# A nanobody interface on a Roseateles DUF2218 protein

Target, a DUF2218 domain-containing protein from Roseateles: MSALPPPLAEGFLRLPLQSWAQLNTDRADAYLFKLAKHFAKKVPVQLSDELAQVEFAFGQCELRSPPGAQVLRIHCACAHAQAQTTMHAVLASHLALLNRQVPVELFWENLPC

Starting binder, a 120-residue nanobody: QVQLQESGGGLVQPGGSLRLSCAASGSISNFIEMGWYRQTPGNQRELVATIASDGSTYYADSLKGRFTISRENAENTVYLQMNSLKPEDTAIYYCKYLQLPSLGDFEDYWGQGTQVTVSS

The site is mostly helical. Target Ala81, Gln82, Thr85, Thr86, Ala89, Val90, Ser93, His94, Leu97 and Leu98 form one long stretch, and His38, Phe39 and Lys42 another. Phe56 from a strand and Val43 and Phe58 from loops complete a largely hydrophobic pocket beside His94.

The nanobody's CDR1 lies over the middle of the long stretch, while CDR2 and the framework meet its Ala81 and Gln82 end. CDR3 covers the other end and reaches the pocket. Numbering runs sequentially along each chain and follows no antibody scheme.

All structures and changes in binding described here come from computation, and none has been measured in the lab. Each variant is built on and compared with the reference, meaning the best design up to that point.

## CDR1 and the aromatic pocket

The first variant changes binder Asn30 to Ile and Phe106 to Met. Asn30 only grazes target Leu97 and Gln101, while Phe106 sits against Phe56, Phe58, Val90 and His94. The variant is predicted to bind better and becomes the reference. Ile30 now rests on Leu97, and Met106 keeps Val90 and His94 but leaves the phenylalanines. Contact with target Gln82 passes from binder Tyr37 to Tyr58. A nonpolar partner for Leu97 is a plausible benefit, though neither mutation is tested alone.

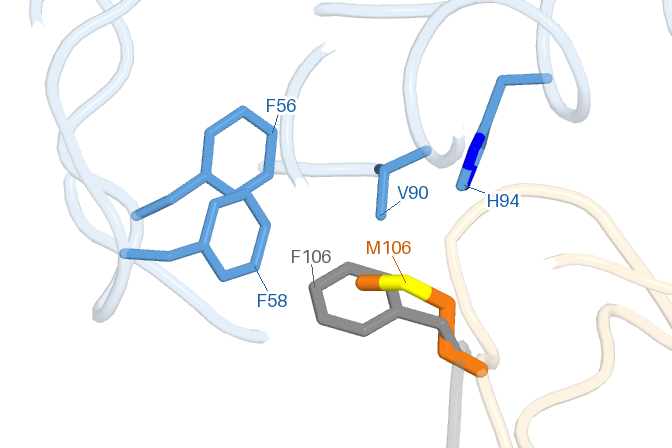
Phe106 to Met near target Phe56, Phe58, Val90 and His94, with the old side chain gray, the new one orange and target residues blue. Here and below, any dashes link polar atoms that lie close in one sampled model; a bond that most other predictions lack is treated as absent in the text.

## CDR2 and the contacts along the helix

Next come binder Ala52 to Asn and Asp105 to Glu. Ala52 lightly touches target Thr85 and Ala89, and Asp105 forms a salt bridge with Lys42. Predicted binding is far worse, and the complex has no reliable arrangement. Glu keeps the negative charge, so the trouble may be its extra length or a lack of room for Asn against the helix.

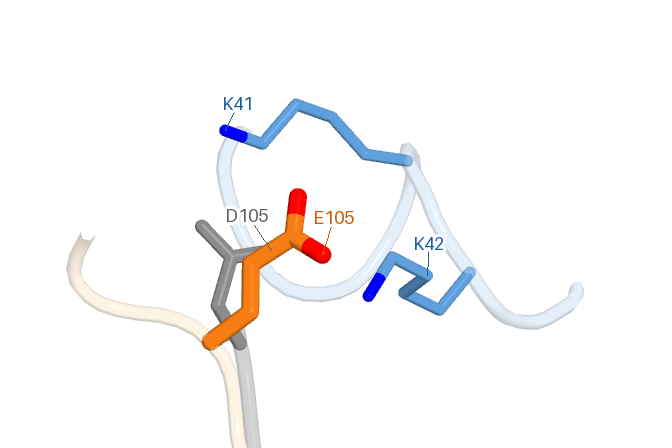
Asp105 to Glu, with target Lys41 and Lys42.

Binder Ile32 lies across target Ala89, Val90 and Ser93, and binder Tyr58 covers Ala81 and Gln82. Changing Ile32 to Leu and Tyr58 to Arg gives a variant predicted to bind far worse. It cannot be placed with confidence. Leu shifts the side chain's branch point and Arg replaces a flat ring with a flexible charge, and either could spoil a close fit.

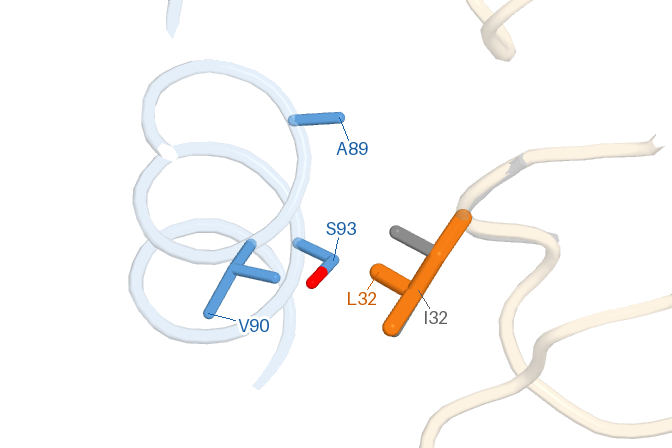
Ile32 to Leu, with target Ala89, Val90 and Ser93.

Another variant pairs binder Ser53 to Asp with Leu100 to Met. Ser53 just reaches target Ala89, whereas Leu100 nestles against Ser93, His94 and Leu97. This one is also expected to bind far worse, with no dependable pose. Asp may bring an unpartnered charge to a nonpolar spot, or Met may fill the Leu100 site less snugly.

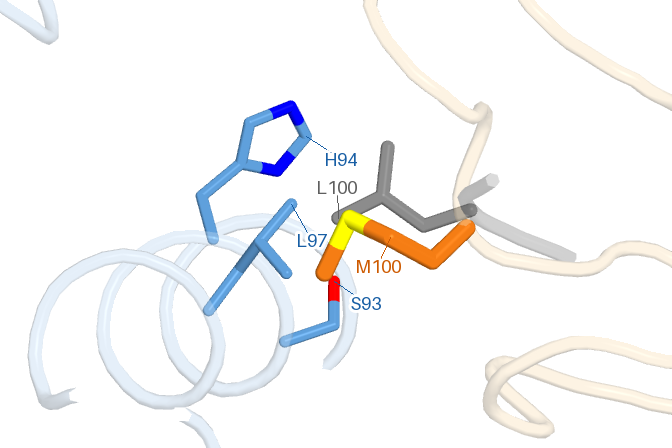
Leu100 to Met, with target Ser93, His94 and Leu97.

## CDR3 around His94

Binder Leu100 to Met returns, now with Gly104 to Asn. Leu100 has the same contacts as before, and the Gly104 backbone hydrogen-bonds to target His94. The prediction is for far worse binding, and the docking is uncertain. Met100 is common to both losses, which makes it suspect. Glycine also permits tight turns and close approaches that Asn could disturb.

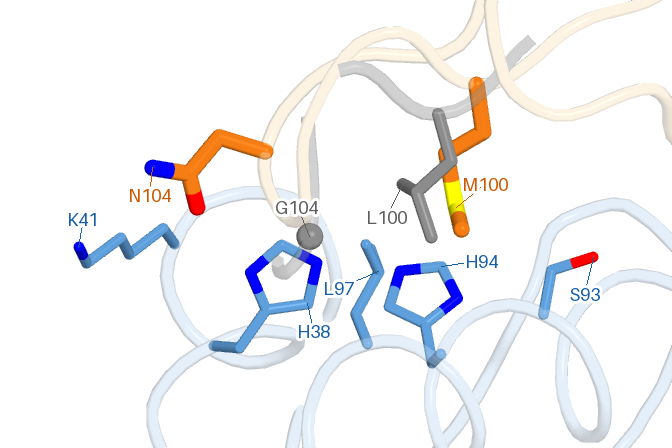
Leu100 to Met and Gly104 to Asn, with target His38, Ser93, His94 and Leu97.

The following mutations are binder Ser102 to Arg and Met106 to Trp. Ser102 skims target Leu97, and Met106 contacts Val90 and His94. This variant is predicted to bind better, and both mutations are carried forward. Arg102 still only skims Leu97. Trp106 gives up Val90 but spreads across Phe39, Lys42, Val43, Phe56, Phe58 and His94, and its backbone hydrogen-bonds to Lys42. The broad ring filling an aromatic pocket is the likelier explanation, although a contribution from Arg102 cannot be excluded.

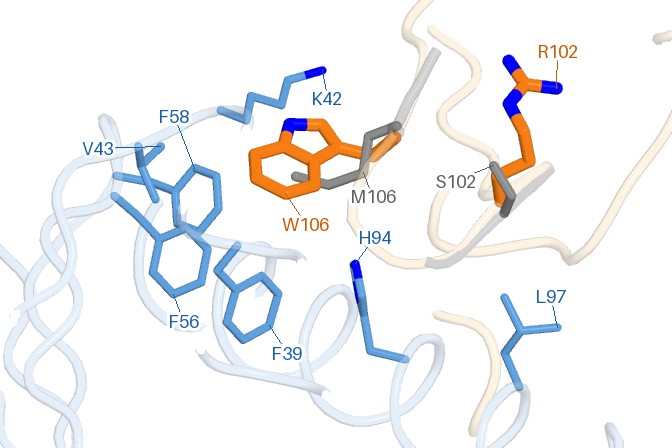
Met106 to Trp and Ser102 to Arg, with target Phe39, Lys42, Val43, Phe56, Phe58, His94 and Leu97.

On this reference, binder Leu98 to Phe is combined with Leu103 to Ile. Binder Leu98 makes glancing contact with target Thr86 and Val90. Leu103 sits among target His38, His94, Leu97 and Leu98, with a backbone hydrogen bond to His38. The pair is predicted to bind far worse, leaving no trustworthy complex to inspect. Phe may crowd the base of CDR3, or Ile, which branches next to the backbone, may alter the loop's shape.

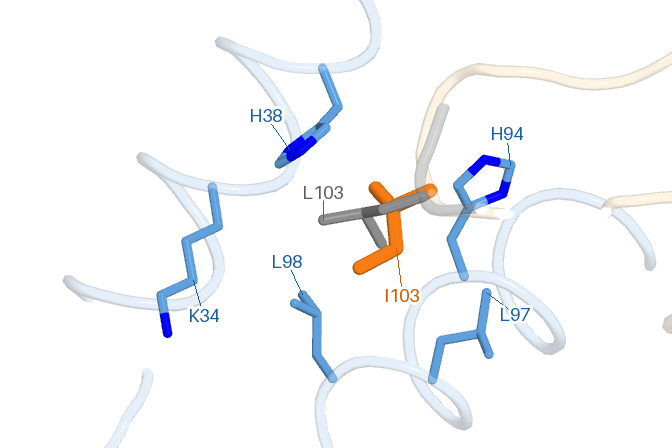
Leu103 to Ile, with target His38, His94, Leu97 and Leu98.

## The Thr86 region and the CDR3 turn

Binder Glu33 hydrogen-bonds to target Thr86, and binder Ala52 brushes Ala89. With Glu33 to Leu and Ala52 to Tyr, the nanobody is expected to bind far worse. Its position on the target is unresolved. The Leu side chain cannot make that hydrogen bond, and Tyr may be too large for the space beside the helix.

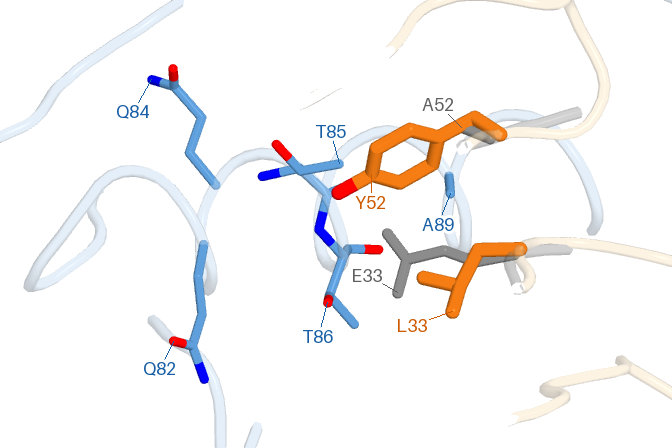
Ala52 to Tyr and Glu33 to Leu, with target Thr85, Thr86 and Ala89.

The next variant changes binder Tyr58 to Phe and Leu98 to Val. Tyr58 lies on target Ala81 and Gln82, and Leu98 is at the fringe of Thr86 and Val90. Binding is predicted to be far worse, with no settled pose. The old contacts do not explain so large an effect from losing a hydroxyl and a carbon. These groups may help support the nanobody's own loops.

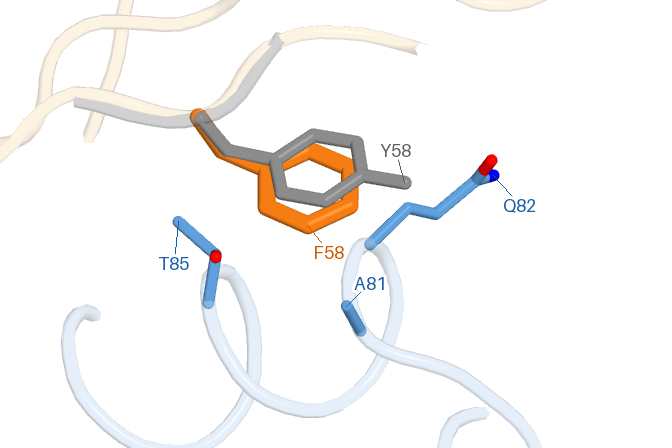
Tyr58 to Phe, with target Ala81, Gln82 and Thr85.

Binder Leu103 to Ile and Gly104 to Gln alter neighbors whose backbones hydrogen-bond to target His38 and His94, respectively. The variant is predicted to bind far worse and yields no credible placement. A long side chain in place of glycine could distort this turn, but the share due to Ile is unknown.

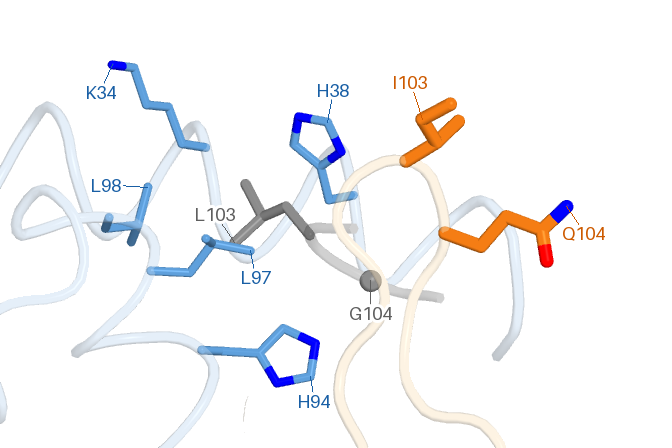
Leu103 to Ile and Gly104 to Gln, with target His38, His94, Leu97 and Leu98.

Binder Glu33 to Lys and Leu103 to Phe replace the hydrogen-bond partner of target Thr86 and the side chain lodged between the target's histidines and leucines. Far worse binding is predicted, again without a reliable structure. Lys reverses the charge and cannot accept a hydrogen bond as Glu does, while Phe may overfill the Leu103 site.

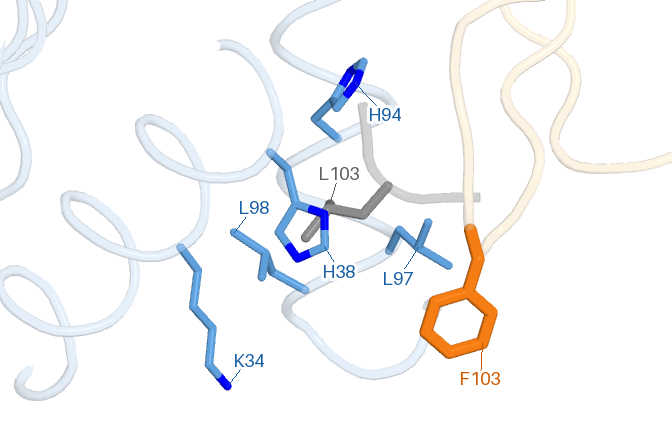
Leu103 to Phe, with target His38, His94, Leu97 and Leu98.

In the next pair, binder Ile32 to Phe enlarges the residue over target Ala89, Val90 and Ser93, and Leu103 to Asp puts a charge in the Leu103 site. The variant is predicted to bind far worse. It adopts a different pose, in which Phe32 only grazes Gln82 and Asp103 only grazes Ser93. Burying a carboxylate beside leucines is costly, and a bulky ring could lift CDR1 off the helix, so either may drive the move.

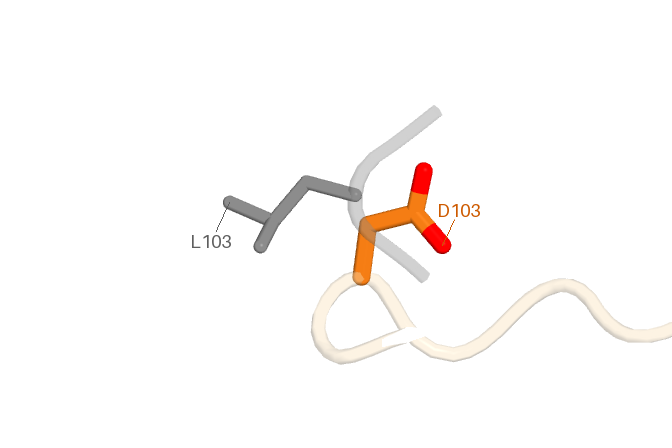
Leu103 to Asp, with no target residue close enough to be drawn.

Binder Leu98 to Val is tried again, this time with Gly104 to Ser. The old residues provide light contact with target Thr86 and Val90 and the backbone bond to His94. The result is far worse predicted binding and an uncertain pose. Even a small side chain may be too much at 104, although Val98 has also appeared in an earlier loss.

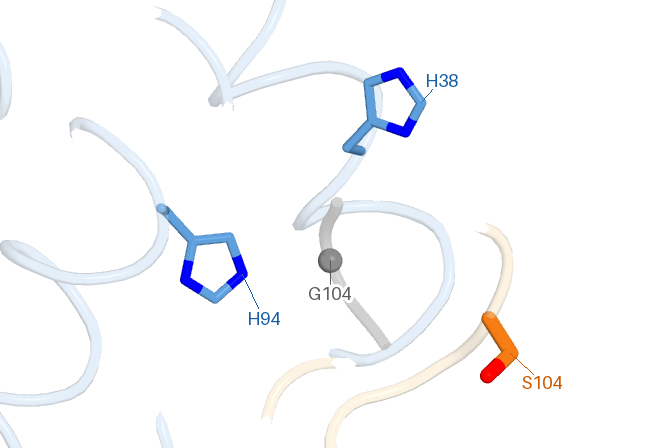
Gly104 to Ser, with target His38 and His94.

## The pocket and its flanking loops

Binder Arg102 to Ser and Trp106 to Phe restore the starting residues at both positions while keeping Ile30. Arg102 is marginal to target Leu97, and Trp106 spans the pocket from Phe39 to His94. This variant is predicted to bind far worse than the reference. Ser102 lightly touches His94 and Leu97. Phe106 reaches Phe39, Phe56 and Phe58, but loses Lys42, Val43 and His94.

Elsewhere, Ile30 leaves target Leu97, Ile32 leaves Ser93, and Leu103 loses its backbone bond to His38. This suggests that the larger ring helps seat the whole nanobody, though position 102 has again changed alongside it.

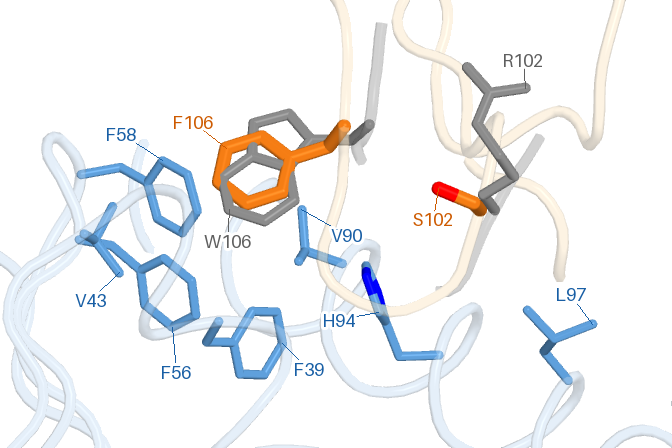
Trp106 to Phe and Arg102 to Ser, with target Phe39, Val43, Phe56, Phe58, His94 and Leu97.

Binder Phe31 to Ile and Pro101 to Leu change residues that have no steady contact with the target. The variant is predicted to bind better and takes over as the reference. Neither new residue makes steady contact either. Binder Glu107 now forms the salt bridge with target Lys42 in place of Asp105, while Leu103 loses its backbone bond to His38 and Trp106 leaves Val43. These shifts do not clearly explain the gain. Removing proline may let CDR3 settle differently, or Ile31 may adjust CDR1.

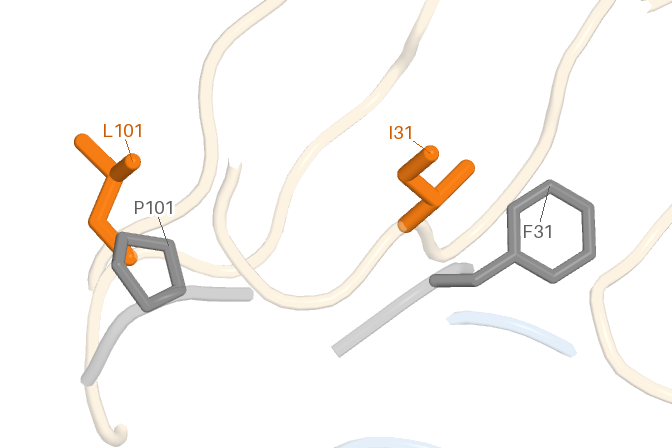
Phe31 to Ile and Pro101 to Leu, with no target residue close enough to be drawn.

The new reference then receives binder Tyr58 to Phe and Gly104 to Phe. Tyr58 still covers target Ala81 and Gln82, and Gly104 still bonds to His94. Predicted binding is far worse, and no convincing complex emerges. A ring at 104 probably has little room so near His94, but the missing hydroxyl at 58 could matter too.

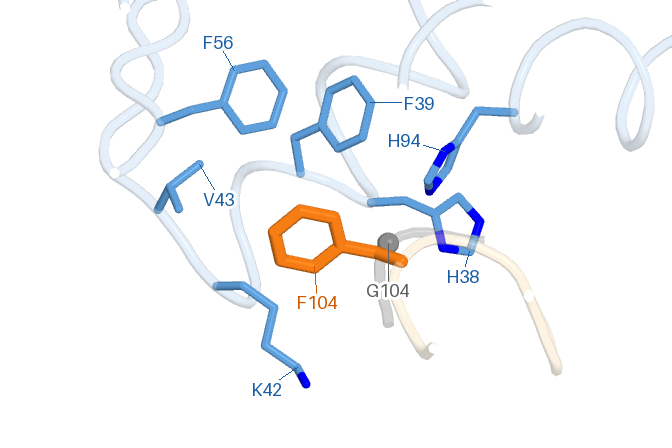
Gly104 to Phe, with target His38, Phe39, Lys42 and His94.

Binder Asp54 to Asn accompanies another Leu103 to Ile. Asp54 has no stable target contact, and Leu103 touches target His38, His94, Leu97 and Leu98. The variant is predicted to bind about as well as the reference, which stays in place. Asn54 remains free of steady contact, and Ile103 keeps the same partners as Leu. Ile is therefore tolerated here. The earlier losses with Ile103 may stem from the accompanying Phe98 and Gln104, or from the loop as it was with Pro101 and the His38 backbone bond.

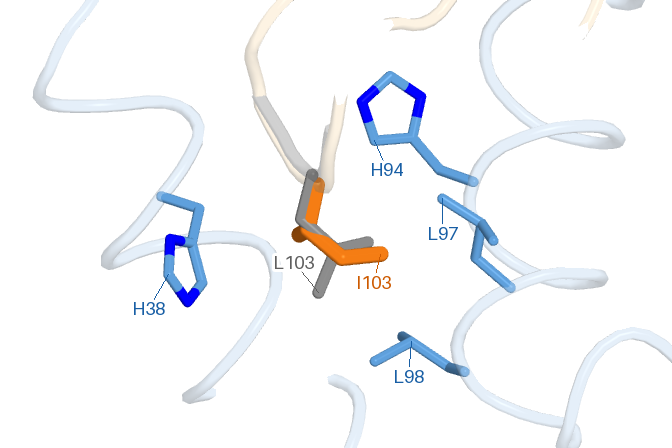
Leu103 to Ile, with target His38, His94, Leu97 and Leu98.

Binder Ala52 to Met and Gly104 to Ser enlarge two small residues, one brushing target Ala89 and the other bonded to His94. The modelled outcome is far worse binding, with no well-defined pose. Every enlargement at either position has accompanied a large loss, consistent with tight space at one or both.

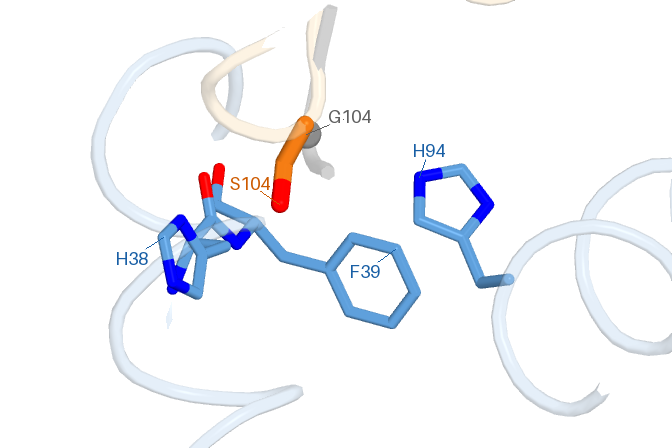
Gly104 to Ser, with target His38, Phe39 and His94.

Binder Tyr58 to Phe is also combined with Leu100 to Arg, changing the ring over target Ala81 and Gln82 and the side chain against Ser93, His94 and Leu97. This variant is predicted to bind far worse, and its placement is doubtful. Arg would put a long, charged group where a compact hydrophobic one fits. Phe58, however, has appeared only in losing variants and cannot be cleared.

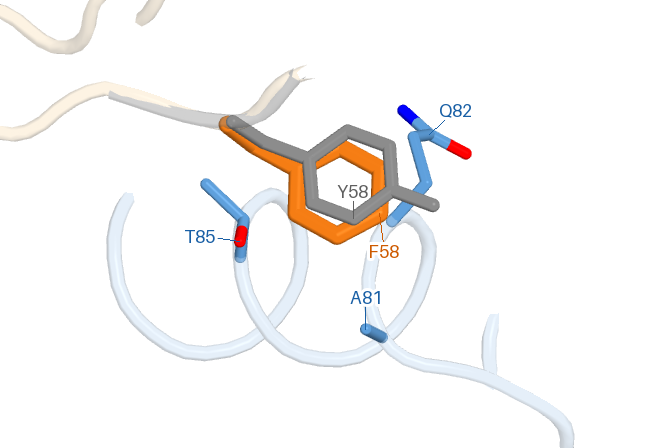
Tyr58 to Phe, with target Ala81, Gln82 and Thr85.

## The whole interface

The best design carries Asn30 to Ile, Phe31 to Ile, Pro101 to Leu, Ser102 to Arg and Phe106 to Trp. It is predicted to bind far better than the starting nanobody, and its modelled interface is a confident one.

Final sequence: QVQLQESGGGLVQPGGSLRLSCAASGSISIIIEMGWYRQTPGNQRELVATIASDGSTYYADSLKGRFTISRENAENTVYLQMNSLKPEDTAIYYCKYLQLLRLGDWEDYWGQGTQVTVSS

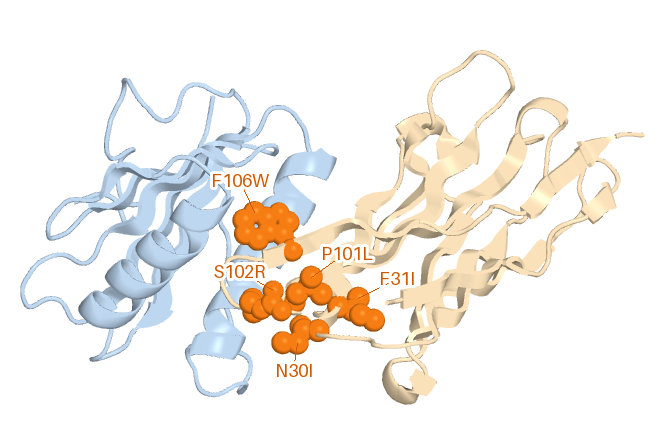
The final complex, with the target pale blue, the binder pale orange and side chains that differ from the start as orange spheres.

## What this target wants from a binder

The predictions favor a CDR3 that wraps around target His94. Binder position 106 is best served by Trp, which meets target Phe39, Lys42, Phe56, Phe58 and His94. Leu100 and either Leu or Ile at 103 cover the surface around target Leu97, and Gly104 supplies the backbone bond to His94. An acidic residue, Glu107 in the final design, pairs with target Lys42. Ile31, Leu101 and Arg102 are worth retaining, though they make little or no direct contact.

Along the helix, the favored binder has Ile30 on target Leu97, Ile32 over Ala89 and Val90, and Glu33 hydrogen-bonded to Thr86. Binder Tyr58 covers Ala81 and Gln82, with framework Leu47 also against Gln82.

The predictions argue against any side chain at binder 104, extra bulk at 52, charge at 100 or 103, and a return to Phe at 106. Even conservative replacements of binder Ile32, Tyr58, Leu98 and Leu100 appear only in variants predicted to bind far worse, as do both replacements of Glu33. All these mutations come in pairs, so each warning is an inference that a single-mutation variant would need to confirm.